# Fitting a minibinder to a LytTR-type domain

How does a helical binder cover a surface where oily side chains lie among serines and asparagines? Burying hydrophobic groups is favorable, but each polar group stripped of water needs a new partner. Our target, an HTH LytTR-type domain-containing protein from Prevotellaceae, poses this problem across a helix, strands and loops.

Target sequence: MDKKYILLSNSNTLIKIPIECLVCIMSDGSYSIVSLIDRTTYTFSFNLHSFEIFLESQLGLESQKFIRVGKSLIVNSEYIFSIDIQKQEIVLSDHEMRIKLHQKASKEALKELKSIIEESINKKRIKI

Starting binder: SDREERRRILELAREGRFDEGARALRERLERAGKPSDDEDDFVARFLAEVPAAGGSADTLRRIYEILPPALSEAGKELVELFAVSAEFASQ

All structures and binding effects here are model predictions, not experimental findings. Each mutant is compared with the parent sequence, the best design so far.

## Tyrosine in place of Glu77

Problem: Would a mutant with tyrosine in place of Glu77, in binder helix 5, outcompete the parent sequence?

Solution: No, it is predicted to lose. Glutamate hydrogen-bonds to the side chain and backbone of target Ser45. Tyrosine trades these bonds for one to the target's Ser9 backbone and contact with its Phe44, while binder Asp41 and Arg45 lose their hydrogen bonds. The losses apparently outweigh the gains.

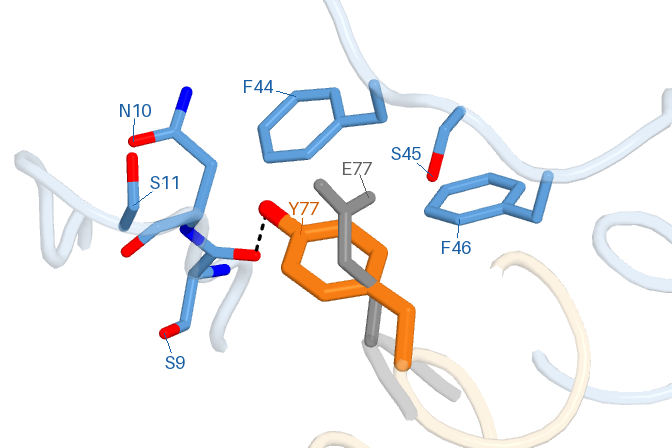
Tyrosine (orange) in place of Glu77 (gray), with target residues including Ser9, Phe44 and Ser45 in blue. Dashes in these pictures mark polar contacts in a single prediction; the text counts only contacts that most of the models share.

## Methionine in place of Leu81

Problem: Does methionine in place of Leu81, in helix 5, make a better binder?

Solution: Yes, it is predicted to bind better, and this mutant becomes the parent sequence. Both side chains nestle against target Leu8, Ser9, Phe46 and Phe54. Flexible, unbranched methionine may fit this mostly hydrophobic patch more comfortably, though the unchanged partners cannot establish why.

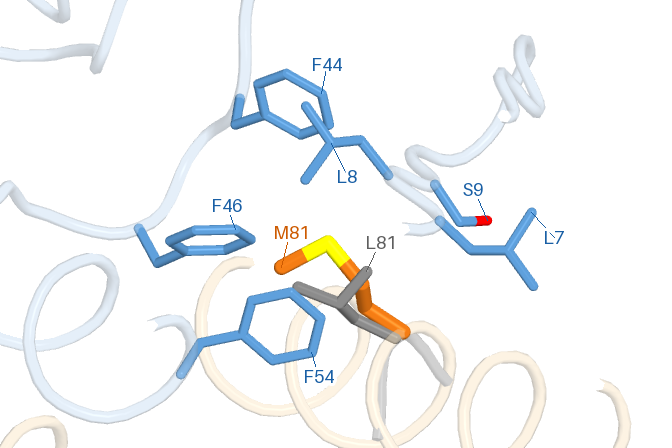
Methionine in place of Leu81, with target Leu8, Ser9, Phe46 and Phe54.

## Phenylalanine in place of Met81

Problem: Evaluate phenylalanine in place of Met81: better, worse or equivalent?

Solution: Far worse, by prediction. The mutant cannot be placed reliably on the target, so its contacts are unknown. Perhaps a rigid ring cannot fit where methionine does.

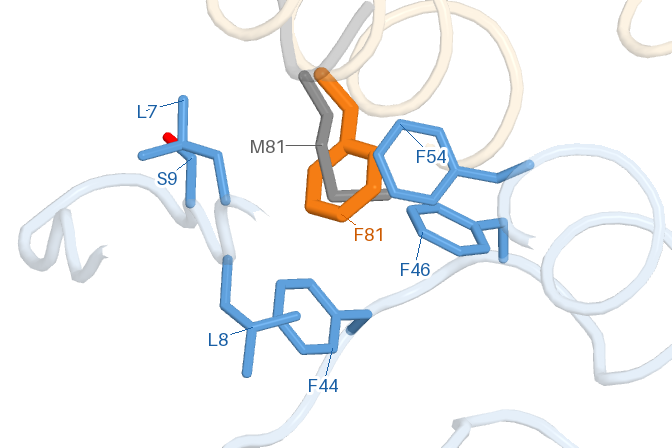
Phenylalanine in place of Met81, with target Leu8, Phe46 and Phe54.

## Tryptophan in place of Phe88

Problem: Can you judge whether tryptophan in place of Phe88, in helix 5, helps or hurts?

Solution: Neither; predicted binding stays comparable, and phenylalanine remains. Both rings rest against target Tyr5, Leu7 and Lys16, so the larger one finds no new partner.

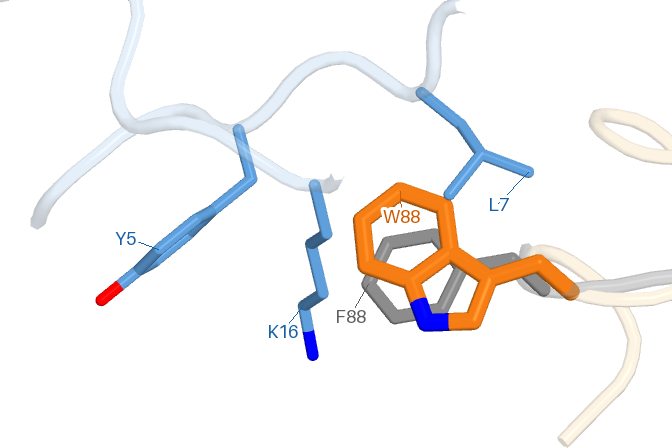
Tryptophan in place of Phe88, with target Tyr5, Leu7 and Lys16.

## Asparagine in place of Arg45

Problem: Would asparagine in place of Arg45, in helix 3, beat the parent sequence?

Solution: Plausibly not; the models look evenly matched, and arginine stays. Arginine hydrogen-bonds to target His49 and leans on Ile53, whereas asparagine only grazes Ile53. That bond seems dispensable.

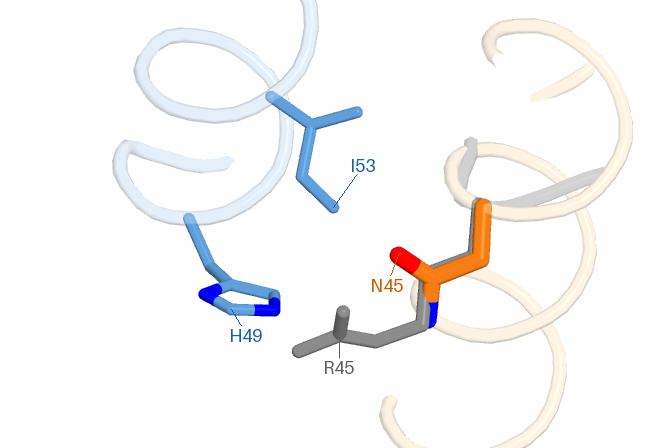
Asparagine in place of Arg45, with target His49 and Ile53.

## Leucine in place of Phe88

Problem: Is the mutant with leucine in place of Phe88 a better binder?

Solution: No, it is predicted to be poorer. Leucine keeps target Leu7 and Lys16 but loses Tyr5. Lost aromatic contact is a tempting explanation, but one swap cannot establish it.

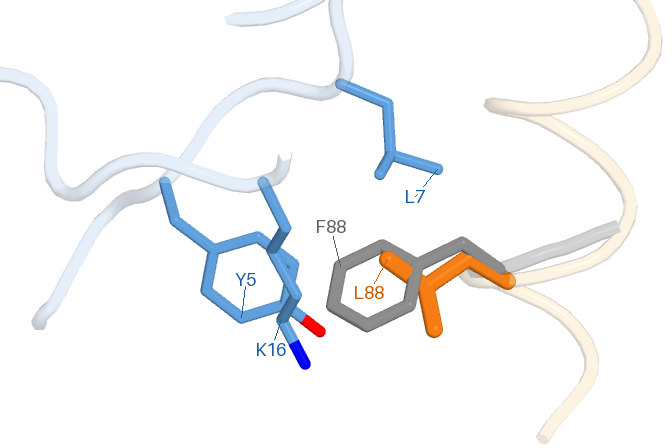
Leucine in place of Phe88, with target Tyr5, Leu7 and Lys16.

## Tyrosine in place of Met81

Problem: Evaluate tyrosine in place of Met81: better, worse or equivalent?

Solution: Predicted binding is far worse. As with phenylalanine, no trustworthy arrangement of the complex emerges. Together the two suggest that methionine's niche suits aliphatic chains and excludes rings.

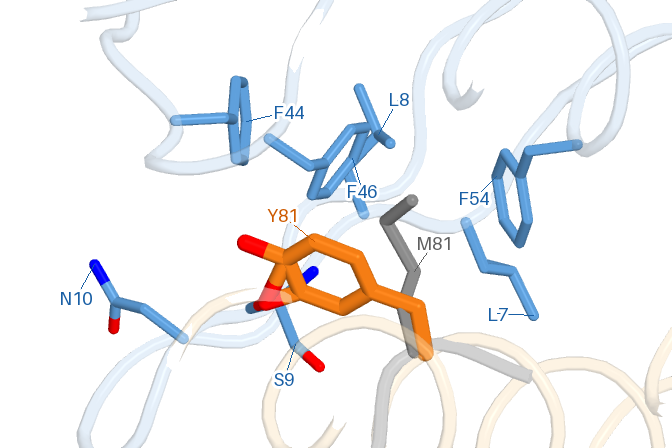
Tyrosine in place of Met81, with target Leu8, Phe46 and Phe54.

## Methionine in place of Ala44

Problem: Does methionine in place of Ala44, in helix 3, make a better or worse binder?

Solution: A far worse one, as modelled. Methionine meets the same target residues as alanine, Ser50 and Ile53, while binder Asp41 loses its hydrogen bond to target Asn47. The extra bulk may wedge the helices apart.

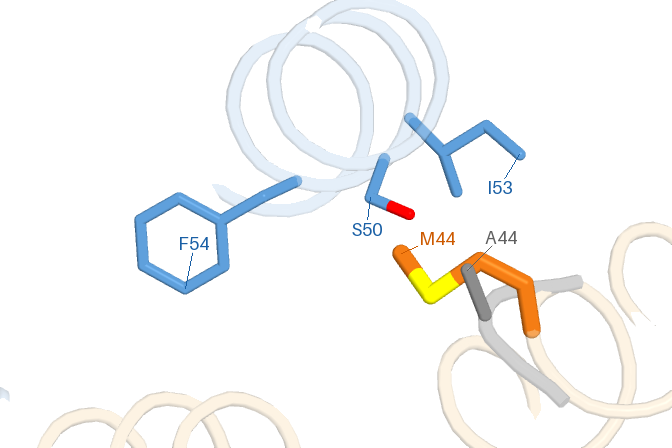
Methionine in place of Ala44, with target Ser50, Ile53 and Phe54.

## Leucine in place of Ala48

Problem: Would leucine in place of Ala48, in helix 3, outcompete the parent sequence?

Solution: No, it is expected to lose heavily. Alanine only brushes target Ile53 and Ser57, while leucine presses against both. The added contact does not itself explain the loss, though crowding is possible.

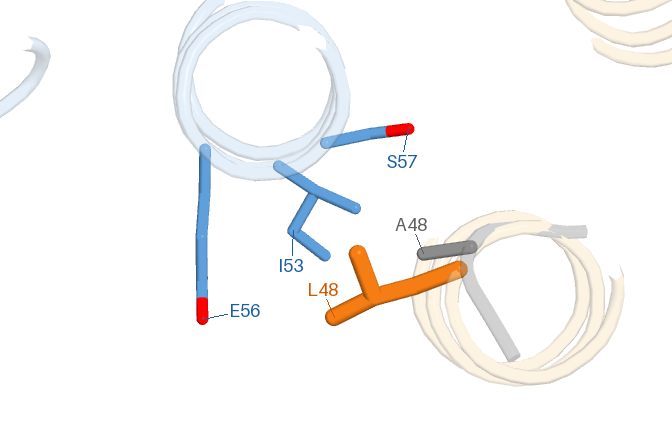
Leucine in place of Ala48, with target Ile53, Glu56 and Ser57.

## Serine in place of Ala48

Problem: Is the mutant with serine in place of Ala48 a better binder?

Solution: No, the predictions are on par, and alanine stays. Serine skims target Ile53 and Ser57 just as alanine does, suggesting that size matters more than polarity here.

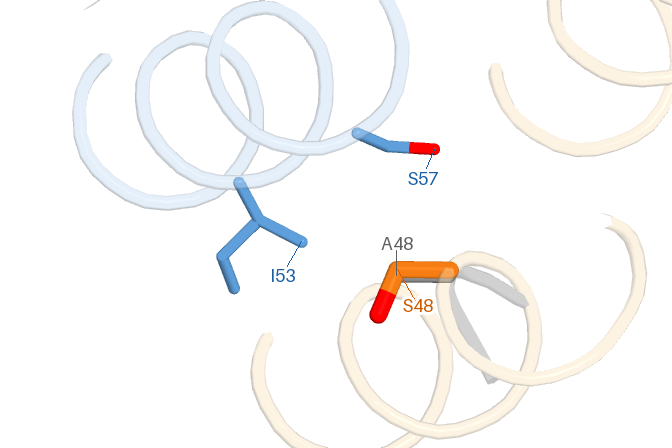
Serine in place of Ala48, with target Ile53 and Ser57.

## Phenylalanine in place of Leu78

Problem: Evaluate phenylalanine in place of Leu78, in helix 5: better, worse or equivalent?

Solution: Computed binding is far worse. The ring keeps leucine's target partners, Phe46 and Ser50, and adds Phe54, but binder Asp41 loses its bond to target Asn47. Accommodating the ring may displace helix 3.

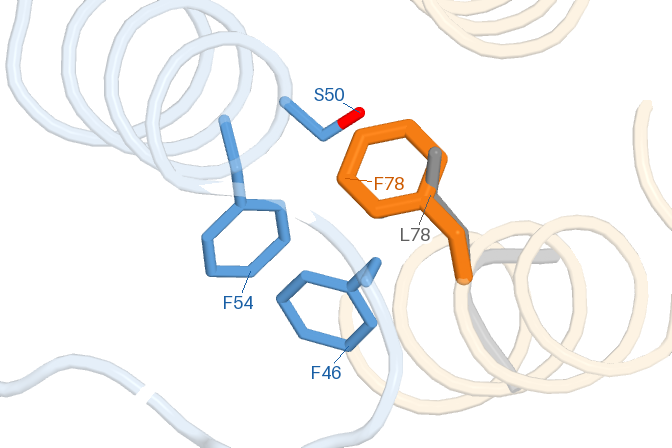
Phenylalanine in place of Leu78, with target Phe46, Ser50 and Phe54.

## Aspartate in place of Ser85

Problem: Can you assess whether aspartate in place of Ser85, in helix 5, helps or hurts?

Solution: It is predicted to hurt greatly. Serine simply rests on target Phe54. Aspartate adds a salt bridge to target Lys3, a hydrogen bond to the Leu7 backbone and contact with Gln58, and binder Asp41 gains a bond to target Ser50. However, binder Glu77 loses target Phe46, and binder Phe88 loses target Lys16. Disturbed packing and a charge beside hydrophobic groups may cost more than the new bonds repay.

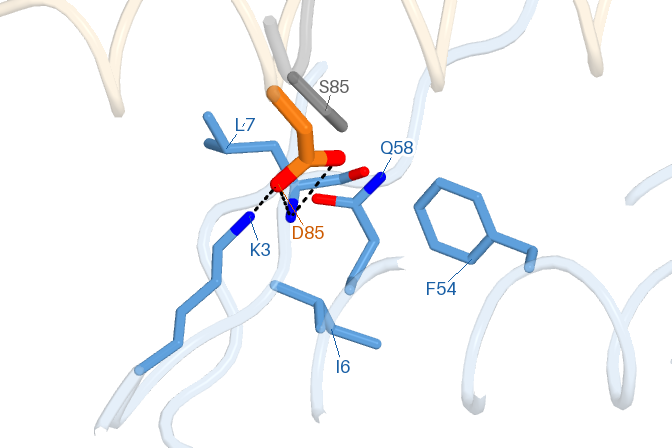
Aspartate in place of Ser85, with target Lys3, Leu7, Phe54 and Gln58.

## Lysine in place of Arg45

Problem: Would lysine in place of Arg45 outcompete the parent sequence?

Solution: Plausibly not; they are modelled as evenly matched, so arginine remains. Lysine keeps contact with target Ile53 but drops the His49 hydrogen bond, which again appears to matter little.

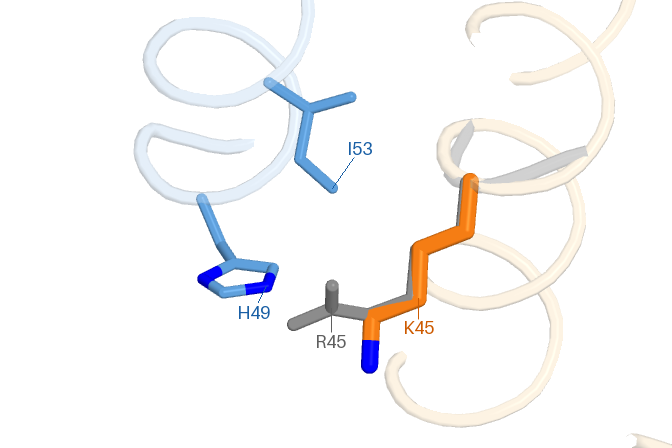
Lysine in place of Arg45, with target His49 and Ile53.

## Phenylalanine in place of Val84

Problem: Does phenylalanine in place of Val84, in helix 5, make a better binder?

Solution: No, predicted binding is on par, and valine stays. Either residue only grazes target Leu7 and Leu14, so the added hydrophobic surface seems to go unused.

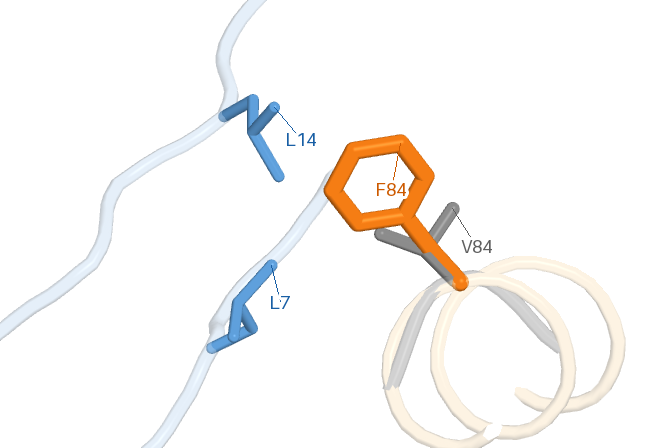
Phenylalanine in place of Val84, with target Leu7 and Leu14.

## Histidine in place of Ser85

Problem: Evaluate histidine in place of Ser85: better, worse or equivalent?

Solution: Far worse, by prediction. Histidine keeps target Phe54, reaches Ile6 and Leu7, and hydrogen-bonds to Gln58. Like aspartate it gains partners yet loses ground, which suggests a shortage of room rather than a problem of charge alone.

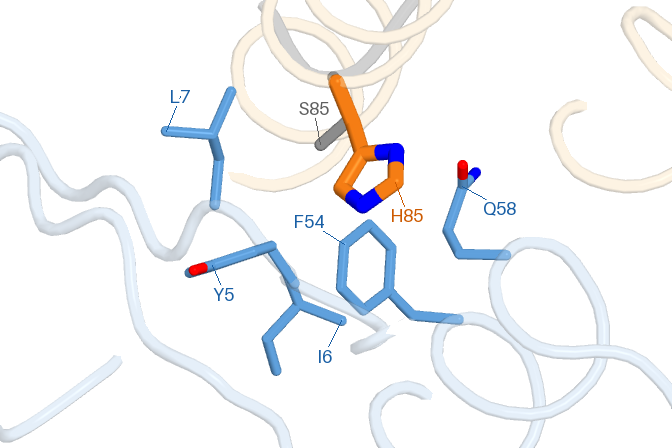
Histidine in place of Ser85, with target Ile6, Leu7, Phe54 and Gln58.

## Asparagine in place of Asp41

Problem: Does asparagine in place of Asp41, in helix 3, make a better or worse binder?

Solution: A better one, as modelled, and it becomes the parent sequence. Asparagine keeps the hydrogen bond to target Asn47 and the contact with His49, adding bonds to the side chain and backbone of target Ser50. An amide can donate hydrogen bonds as well as accept them, and is cheaper to bury than a carboxylate, which probably suits this polar patch.

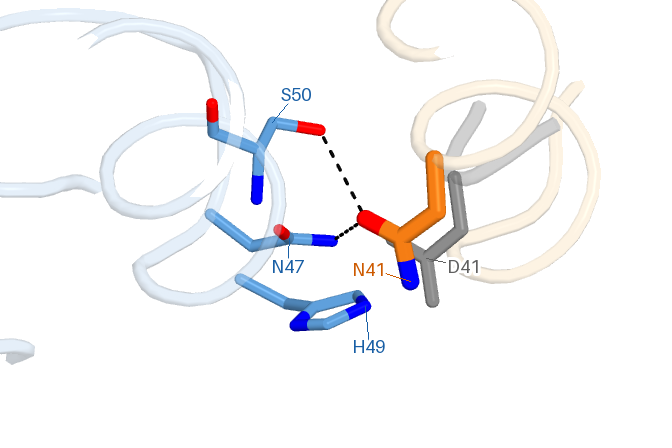
Asparagine in place of Asp41, with target Asn47, His49 and Ser50.

## Alanine in place of Phe88

Problem: Would alanine in place of Phe88 outcompete the new parent sequence?

Solution: Plausibly not; the predictions look even, and phenylalanine stays. Alanine gives up target Tyr5 and Lys16 and scarcely reaches Leu7, while binder Ser85 loses target Phe54. The ring thus appears inessential. The contacts do not explain why leucine fares worse, though its parent sequence differs.

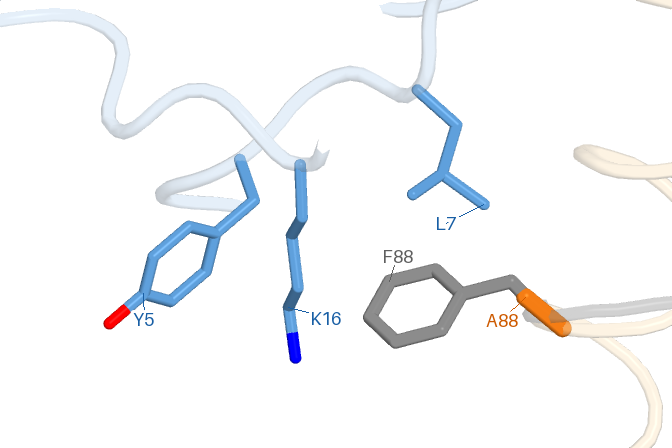
Alanine in place of Phe88, with target Tyr5, Leu7 and Lys16.

## Aspartate in place of Ala44

Problem: Is the mutant with aspartate in place of Ala44 a better binder?

Solution: No, it is predicted to be far poorer. Aspartate still touches target Ser50 and Ile53 and now hydrogen-bonds to Ser50, while binder Asn41 loses a bond to that serine. As with methionine, a larger residue here seems to disturb position 41.

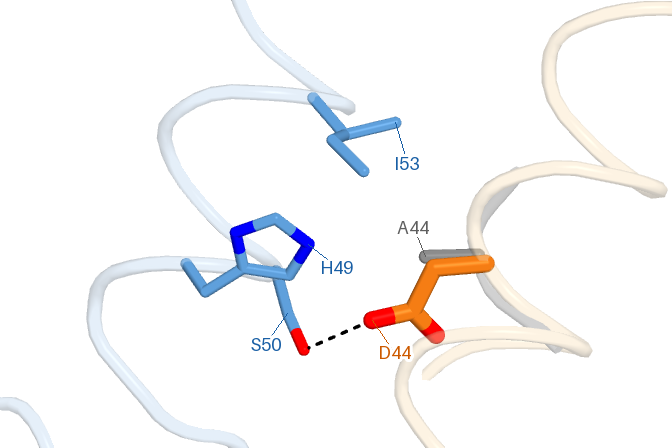
Aspartate in place of Ala44, with target His49, Ser50 and Ile53.

## Phenylalanine in place of Val84, alongside Asn41

Problem: Evaluate phenylalanine in place of Val84 now that the binder carries Asn41: better, worse or equivalent?

Solution: Equivalent, by prediction, so valine remains. Valine now sits against target Leu7, whereas the ring only brushes Leu7, Ser9 and Leu14. Neither arrangement seems to offer an advantage.

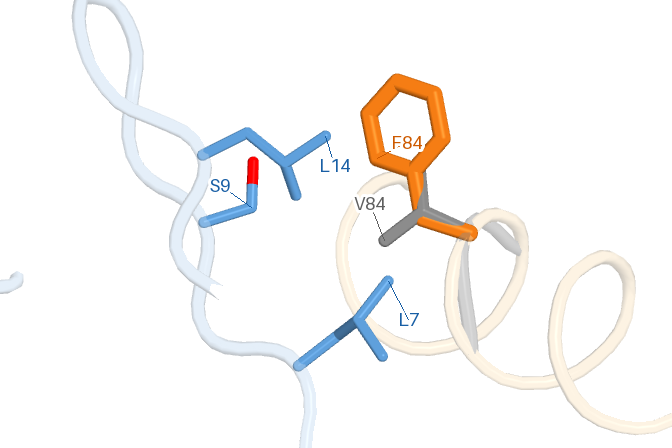
Phenylalanine in place of Val84, with target Leu7, Ser9 and Leu14.

## The resulting design

The best design carries methionine in place of Leu81 and asparagine in place of Asp41. It is predicted to bind far better than the starting binder, and its interface is modelled with confidence.

Final binder: SDREERRRILELAREGRFDEGARALRERLERAGKPSDDEDNFVARFLAEVPAAGGSADTLRRIYEILPPALSEAGKELVEMFAVSAEFASQ

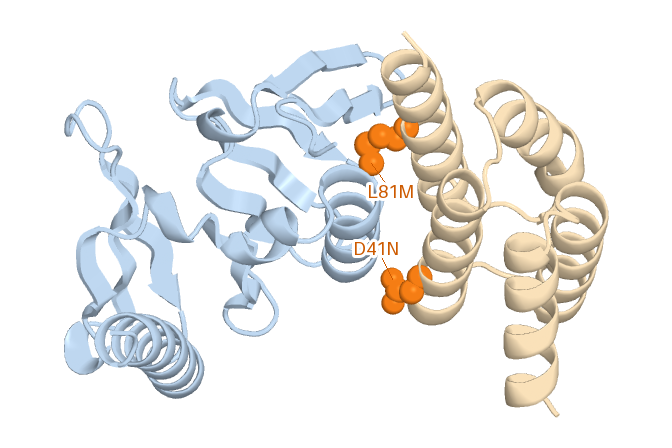
The final complex, with the target pale blue, the binder pale orange, and binder Asn41 and Met81 as orange spheres.

## What does this target want?

The predictions favor aliphatic side chains against the target's aromatic patch of Phe46 and Phe54: leucine at binder position 78 and methionine at 81. Binder Ala74 and Phe82 also touch this patch but are untested. Beside it, they favor matched hydrogen bonds, from binder Glu77 to target Ser45 and from binder Asn41 to target Asn47 and Ser50.

They also favor small residues at binder positions 44 (alanine), 48 (alanine or serine) and 85 (serine). Positions 45 and 84 tolerate the swaps tried, and 88 accepts tryptophan or alanine, though leucine fares worse.

They argue against rings at binder positions 77, 78 and 81, and against larger side chains at 44, 48 and 85, even when these make new contacts with the target.